Side-chain changes in a minibinder against glutathione peroxidase

The starting design was a 94-residue minibinder modelled against glutathione peroxidase. All structures and binding outcomes described here were computed, and none has been measured.

Target sequence: MSEDQISNVPPNQLSIDPRSPVYDEEVLSRDVGIRFNGVEKTNVVEYNVAEGWVRVEVPTAKDRRGNPMVVKLSGAVEPYFRLAK

Starting binder: SIEKVFVKLKKVGKLIIIEIFDQNGNLKGEFPVGDSDKNEDIVQRITSALEVVFPKIRFSKKGKKIFLKHFIPAKKGKSVHFQIGNFAIFLSKQ

The binder sat on the target through its third strand and first helix. The strand paired with a target strand, with backbone hydrogen bonds from binder Lys28 to target Ser74 and from binder Glu30 to target Lys72, while binder Phe31 rested against target Val71. On the helix, Arg45 lay against target Asp63 and Met69, Ser48 hydrogen-bonded to target Thr60, and Ala49 met target Met69. Binder Val52 and Val53 together covered a nonpolar patch formed by target Val58, Val71 and Leu73.

1. If E30W and R45F were made, binding would probably be severely compromised. Binder Glu30 had lain along target Lys72, and binder Arg45 along target Asp63 and Met69, but with two aromatics there the binder could not be placed reliably. Losing charges that complemented the target may have mattered, though neither change was isolated.

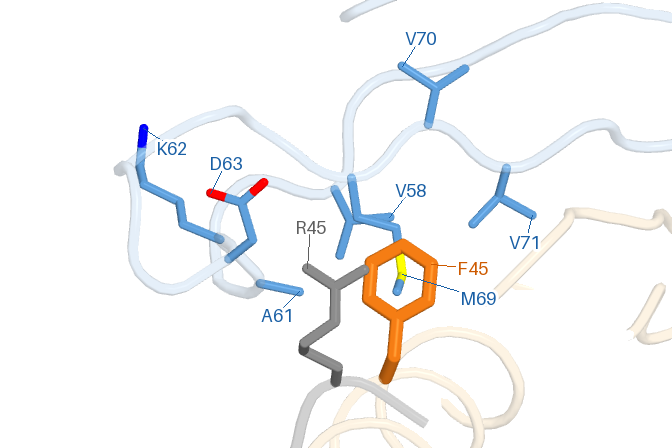
R45F laid onto the earlier pose near target Lys62, Asp63 and Met69, with the old side chain gray, the new one orange and target residues blue. Throughout, dashed lines are the polar contacts of just the one model drawn; some don't hold up in repeat predictions, and the text doesn't count them.

2. Modeling suggested that, upon E30Y and Q44M, the binder lost much of its affinity. Binder Gln44, on the helix, had only grazed target Thr60, whereas Glu30 belonged to the strand pairing. No dependable complex emerged, and either change could have been responsible.

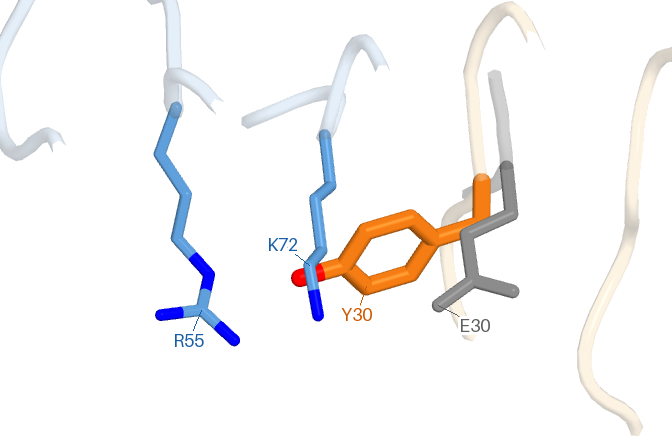
E30Y laid onto the earlier pose, with target Arg55 and Lys72.

3. Carrying G29Y, the binder was predicted to bind far worse than the running best. Binder Gly29 sat between the two paired strand residues, just brushing target Lys72, Leu73 and Ser74. The variant had no clear binding mode, plausibly because a large ring could not fit where the strands came together.

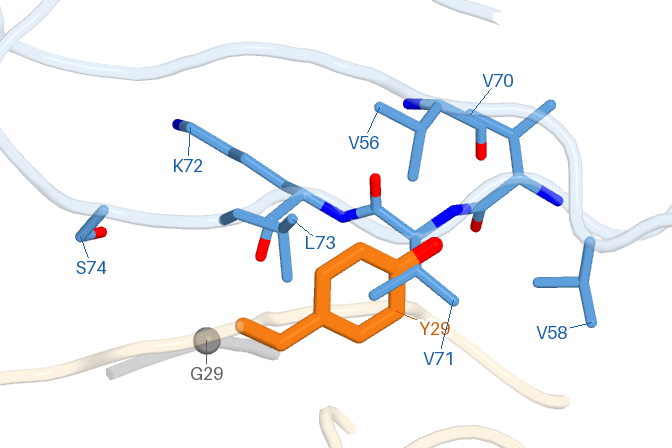
G29Y laid onto the earlier pose, with target Val71, Lys72, Leu73 and Ser74.

4. The affinity of the G29S, R45M variant was estimated to be far lower than that of the running best. Serine added a small polar group beside the target strand, and methionine removed the binder's positive charge beside target Asp63. The resulting placement was too uncertain to show what either side chain did.

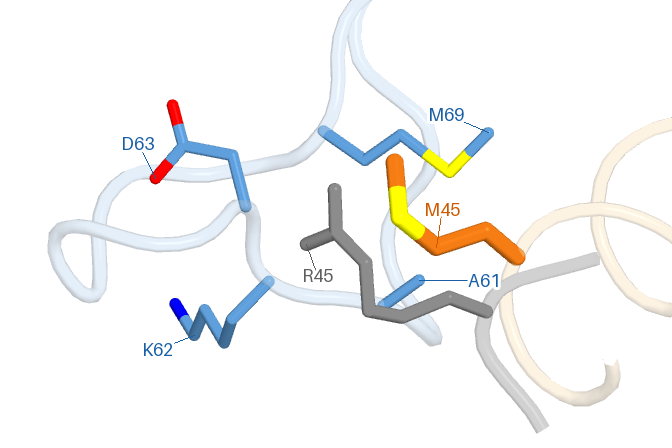
R45M with target Ala61, Lys62, Asp63 and Met69.

5. The K28L, R45S variant suffered a large loss of predicted affinity. Binder Lys28 had held target Ser74 through its backbone, which leucine could in principle also do, but serine was probably too short to replace Arg45 against target Asp63 and Met69. There was no trustworthy complex in which to check either idea.

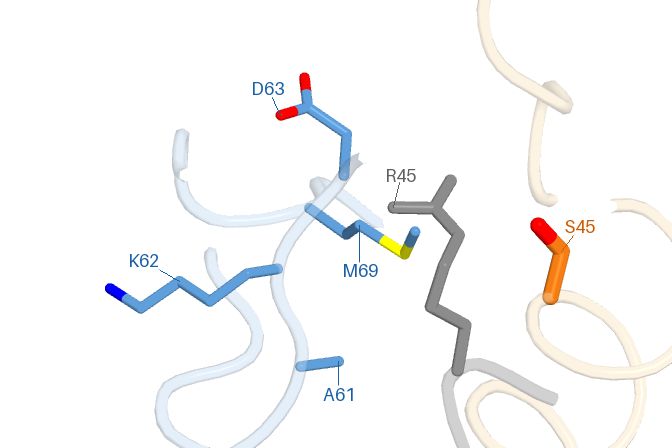
R45S with target Ala61, Lys62, Asp63 and Met69.

6. If R45Y alone were made, binding would probably be improved. Binder Tyr45 kept the contact with target Met69 and traded the one with Asp63 for a hydrogen bond to the backbone of target Lys62. A ring with a polar tip seemed to suit this loop, even though binder Val52 lost contact with target Val71, and binder Val53 with target Leu73. R45Y was carried forward as the running best.

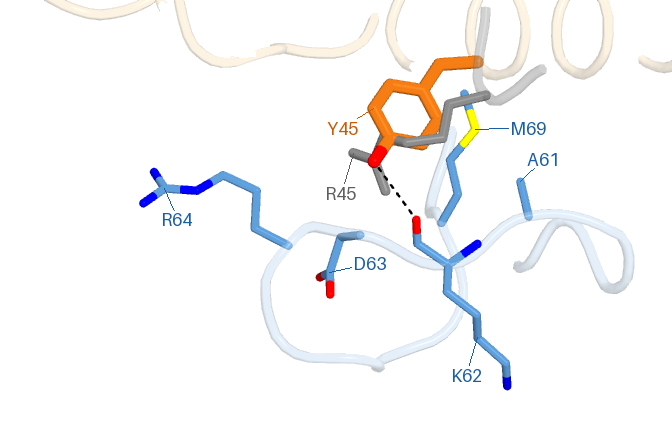
R45Y with target Lys62, Asp63, Arg64 and Met69.

7. Modeling suggested that, upon K28I and F31L, affinity fell sharply. In the running best, binder Phe31 lay against both target Met69 and Val71, and binder Lys28 still paired with target Ser74. The variant found no convincing seat. Leucine may have covered the nonpolar surface less well than the ring, but K28I could also have contributed.

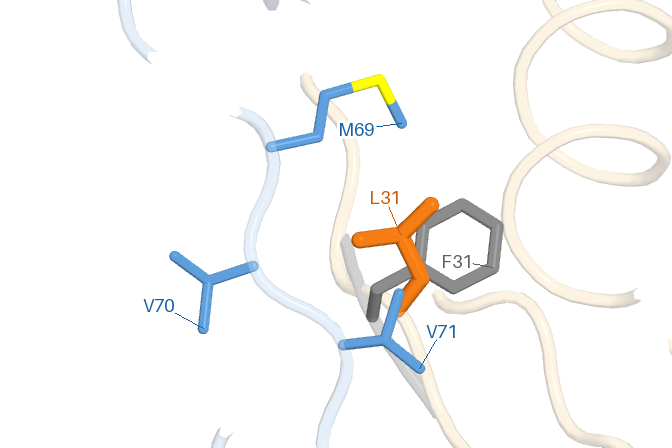
F31L with target Met69, Val70 and Val71.

8. Carrying K28L and I57M, the binder was expected to bind much worse than the running best. Binder Ile57 was in a loop with no consistent target contact, and Lys28 bonded to target Ser74 only through its backbone. The variant could not be positioned with confidence, and these contacts did not explain why.

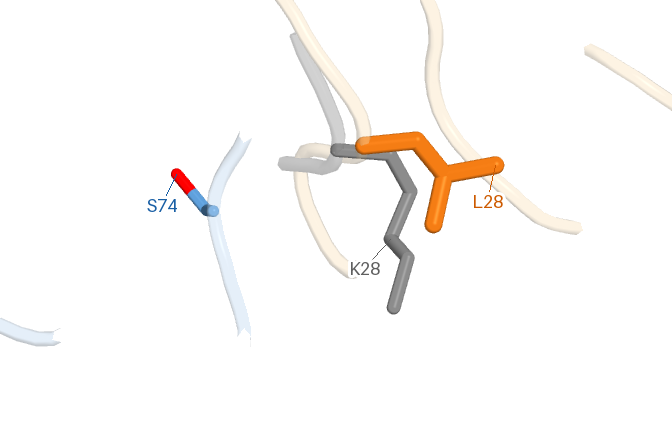
K28L with target Ser74.

9. The affinity of the E30N, F31Q variant was estimated to be far below that of the running best. There, binder Glu30 formed a salt bridge with target Lys72 as well as its backbone bond. Asparagine removed that charge, while glutamine put a polar group where Phe31 had met target Met69 and Val71. Either could account for the lack of a well-defined complex.

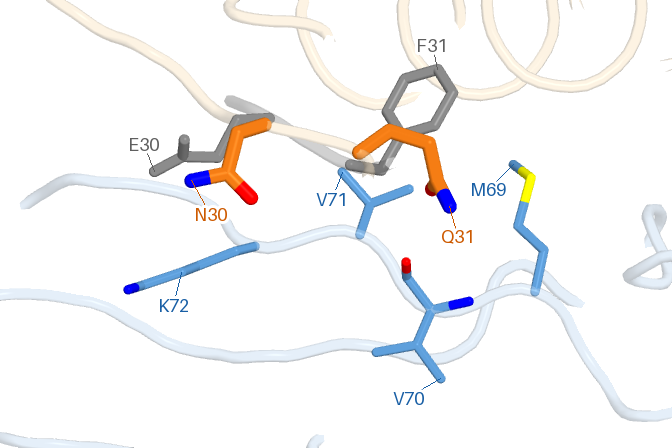
E30N and F31Q with target Met69, Val70, Val71 and Lys72.

10. The E30T, F31W variant lost a great deal of computed affinity, and its placement was unreliable. Threonine generally suits strands but could not replace the salt bridge to target Lys72. Tryptophan kept binder position 31 aromatic, yet may have been too large for the space by target Met69 and Val71.

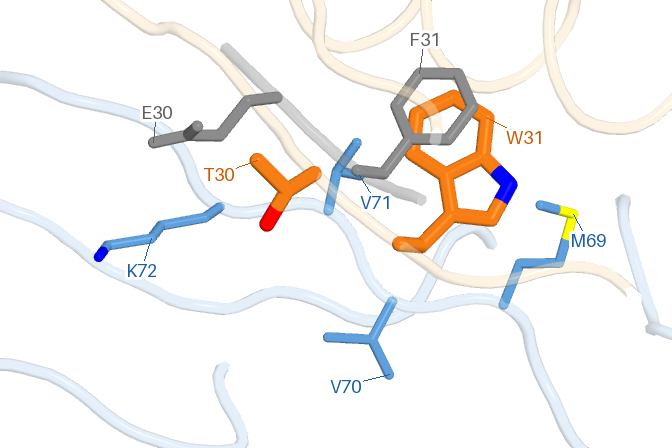
F31W and E30T with target Met69, Val70, Val71 and Lys72.

11. If K28H and V52I were made, binding would probably be greatly weakened. Binder His28 kept the backbone bond to target Ser74, and binder Ile52 touched target Val58 and Leu73 just as valine had. The contacts therefore offered no explanation for the drop.

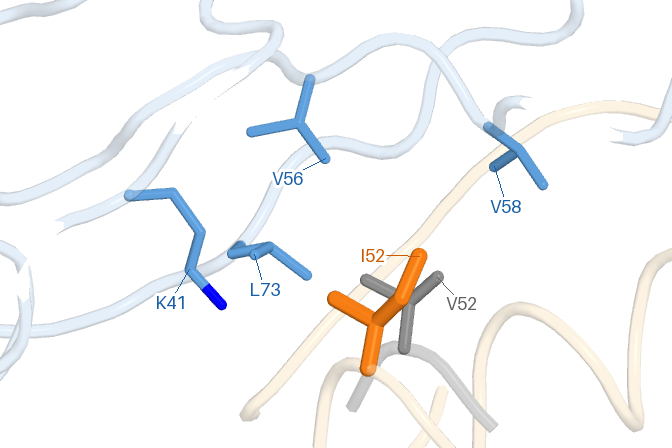
V52I with target Lys41, Val56, Val58 and Leu73.

12. Modeling suggested that, upon K28F and E30Q, the binder lost affinity heavily. Both positions had paired with the target strand, at Ser74 and Lys72, and no credible arrangement remained. Glutamine has nearly the shape of glutamate without the charge, so losing the salt bridge was one possible cause, and the new ring at binder position 28 was another.

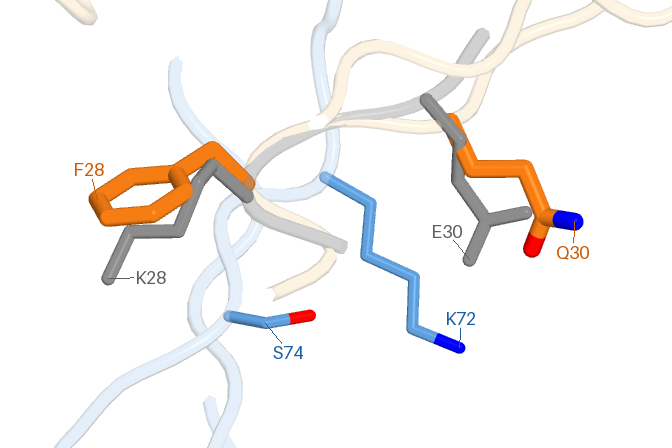
E30Q and K28F laid onto the earlier pose, with target Lys72 and Ser74.

13. Carrying F31I and D37G, the binder was predicted to bind worse than the running best. Binder Ile31 kept target Val71 but lost Met69, and glycine at loop position 37 gave up a salt bridge to target Arg64. Binder Tyr45 also lost its bond to target Lys62. Binder Val52 and Val53 gained contact with target Val71, and Val53 with target Leu73, but this apparently did not make up for the looser hold on the target loop.

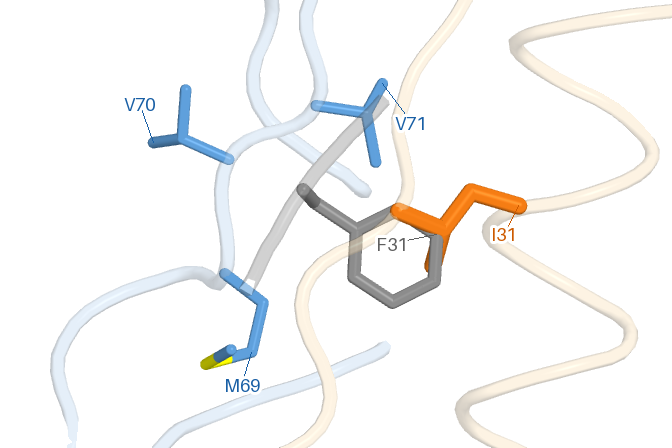
F31I with target Met69, Val70 and Val71.

14. The affinity of the F31W, S48L variant was estimated to be much lower than that of the running best. Binder Phe31 had rested on target Met69 and Val71, while binder Ser48 had skimmed target Val58, Thr60 and Ala61. Both changes added bulk, so crowding was a reasonable guess for why no definite complex formed in the model.

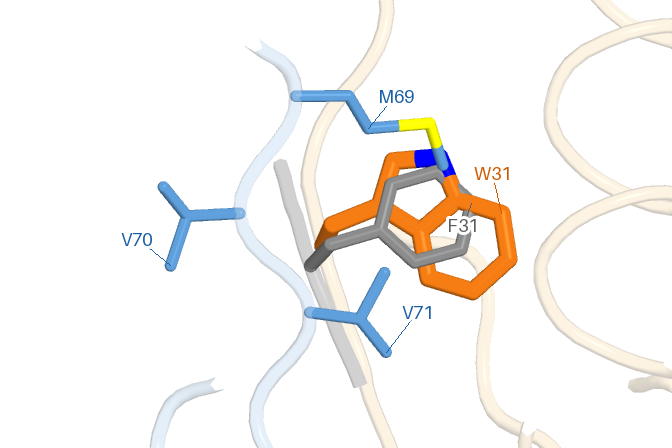
F31W with target Met69, Val70 and Val71.

15. The Q44D variant showed a steep loss of predicted affinity and could not be placed reliably. Binder Gln44 had made only glancing contact with target Thr60, too little to explain this. Aspartate is a poorer helix former and adds a negative charge, either of which may have hurt.

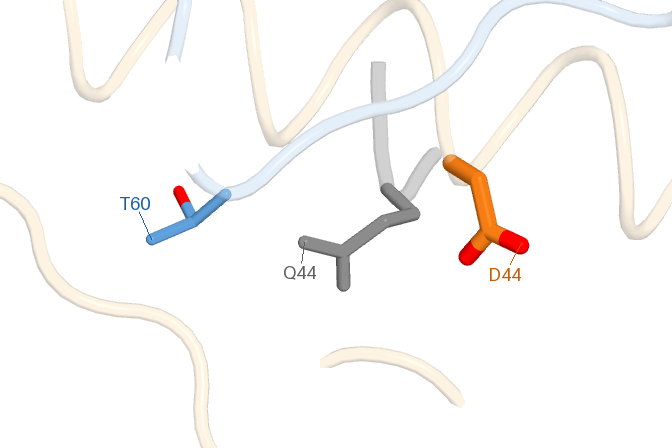
Q44D with target Thr60.

16. If Y45T were made, binding would probably be badly compromised. Binder Tyr45 had reached both the backbone of target Lys62 and target Met69, and without it the complex was ill defined. Threonine was likely too short to do the same, and its branched side chain is also unfavorable in helices.

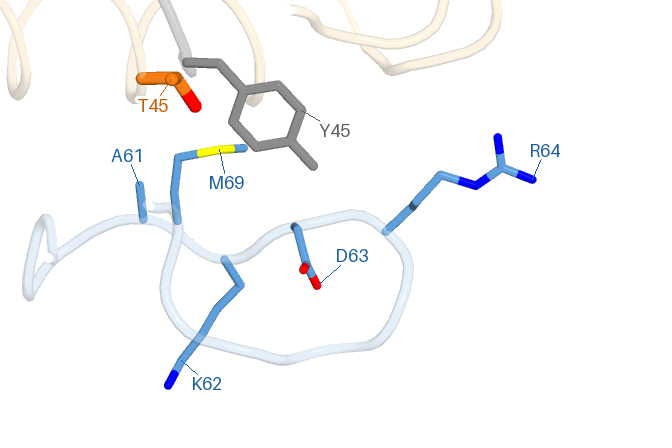
Y45T with target Lys62, Asp63, Arg64 and Met69.

17. Modeling suggested that, upon L27H and G29A, the binder gained affinity. In the loop before the binder's third strand, Leu27 had merely brushed target Ser74, whereas His27 hydrogen-bonded to it. Binder Ala29 added a methyl group in light contact with target Val71, Lys72 and Leu73. Binder Tyr45 also settled against target Lys62, although the salt bridge from binder Glu30 to target Lys72 was lost. Neither change could be credited alone, and both joined R45Y in the running best.

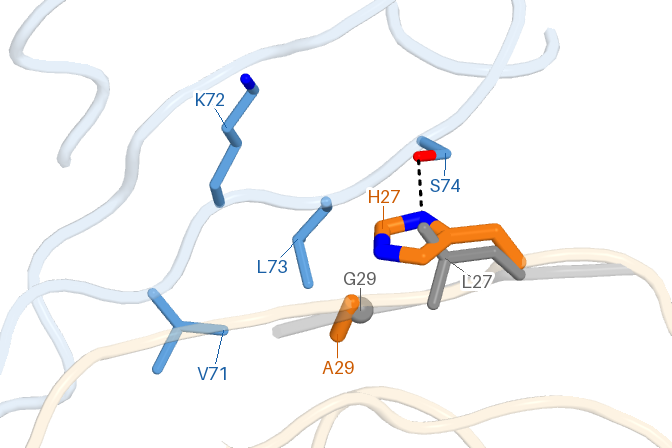
G29A and L27H with target Val71, Lys72, Leu73 and Ser74.

18. Carrying S36D and Y45R, the binder was predicted to bind better than the running best. Binder Ser36, in a loop, had scarcely reached target Arg64, but Asp36 formed a salt bridge with it. The restored Arg45 kept tyrosine's bond to the backbone of target Lys62 and its contacts with Asp63 and Met69. Binder Gln44 and Ser48 also gained hydrogen bonds to target Thr60. Both changes were kept, though the pair did not show whether arginine itself outperformed tyrosine.

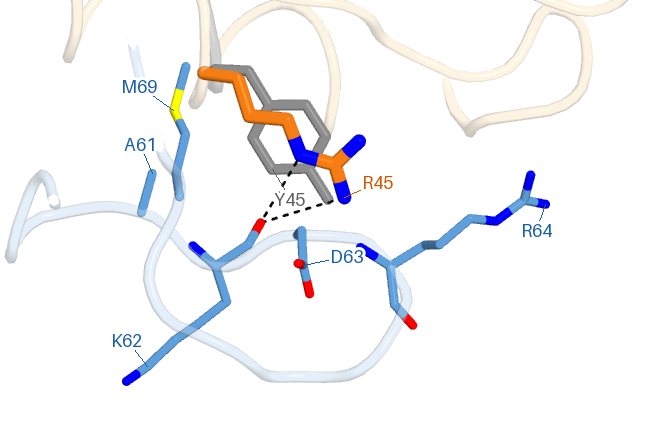
Y45R with target Lys62, Asp63, Arg64 and Met69.

Variant 18 was the best overall, with a confidently modelled interface and far better predicted binding than the start. Because position 45 had returned to arginine, its net changes were L27H, G29A and S36D.

Final binder: SIEKVFVKLKKVGKLIIIEIFDQNGNHKAEFPVGDDDKNEDIVQRITSALEVVFPKIRFSKKGKKIFLKHFIPAKKGKSVHFQIGNFAIFLSKQ

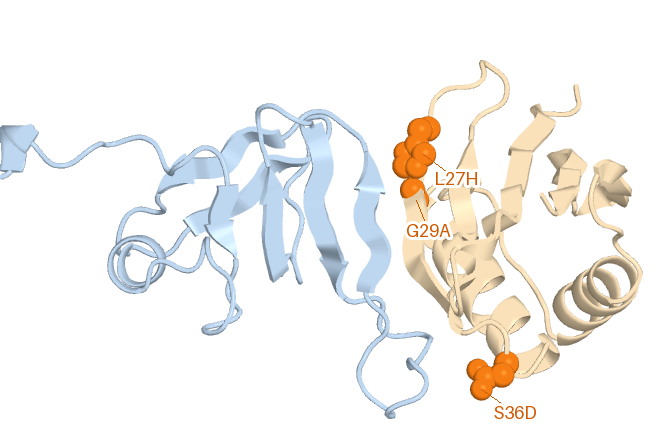
The whole final complex, with the target pale blue, the binder pale orange and the side chains that differ from the start as orange spheres.

For this target, the predictions favor a binder strand whose positions 28 and 30 pair with the backbone of target Ser74 and Lys72. Lys28 and Glu30 look worth keeping, since every variant replacing either fared far worse, although always with a second change present. Around them, the favored binder has a hydrogen-bonding histidine at 27 for target Ser74, a small alanine at 29 against target Leu73, and phenylalanine at 31 over target Met69 and Val71. Binder Val52 supplies nonpolar cover for target Val58 and Leu73.

At the target loop, the predictions favor a long side chain with a polar tip at binder position 45, either arginine or tyrosine, to lie on target Met69 and reach the backbone of target Lys62. They also favor aspartates at binder positions 36 and 37 for target Arg64, and neutral polar residues at 44 and 48 for target Thr60. The clearest things to avoid in the binder are a bulky ring at 29, aspartate at 44 and a short side chain such as threonine at 45. Replacing Phe31, removing Asp37, or enlarging Ser48 or Val52 also looks unfavorable, but that evidence comes only from paired changes.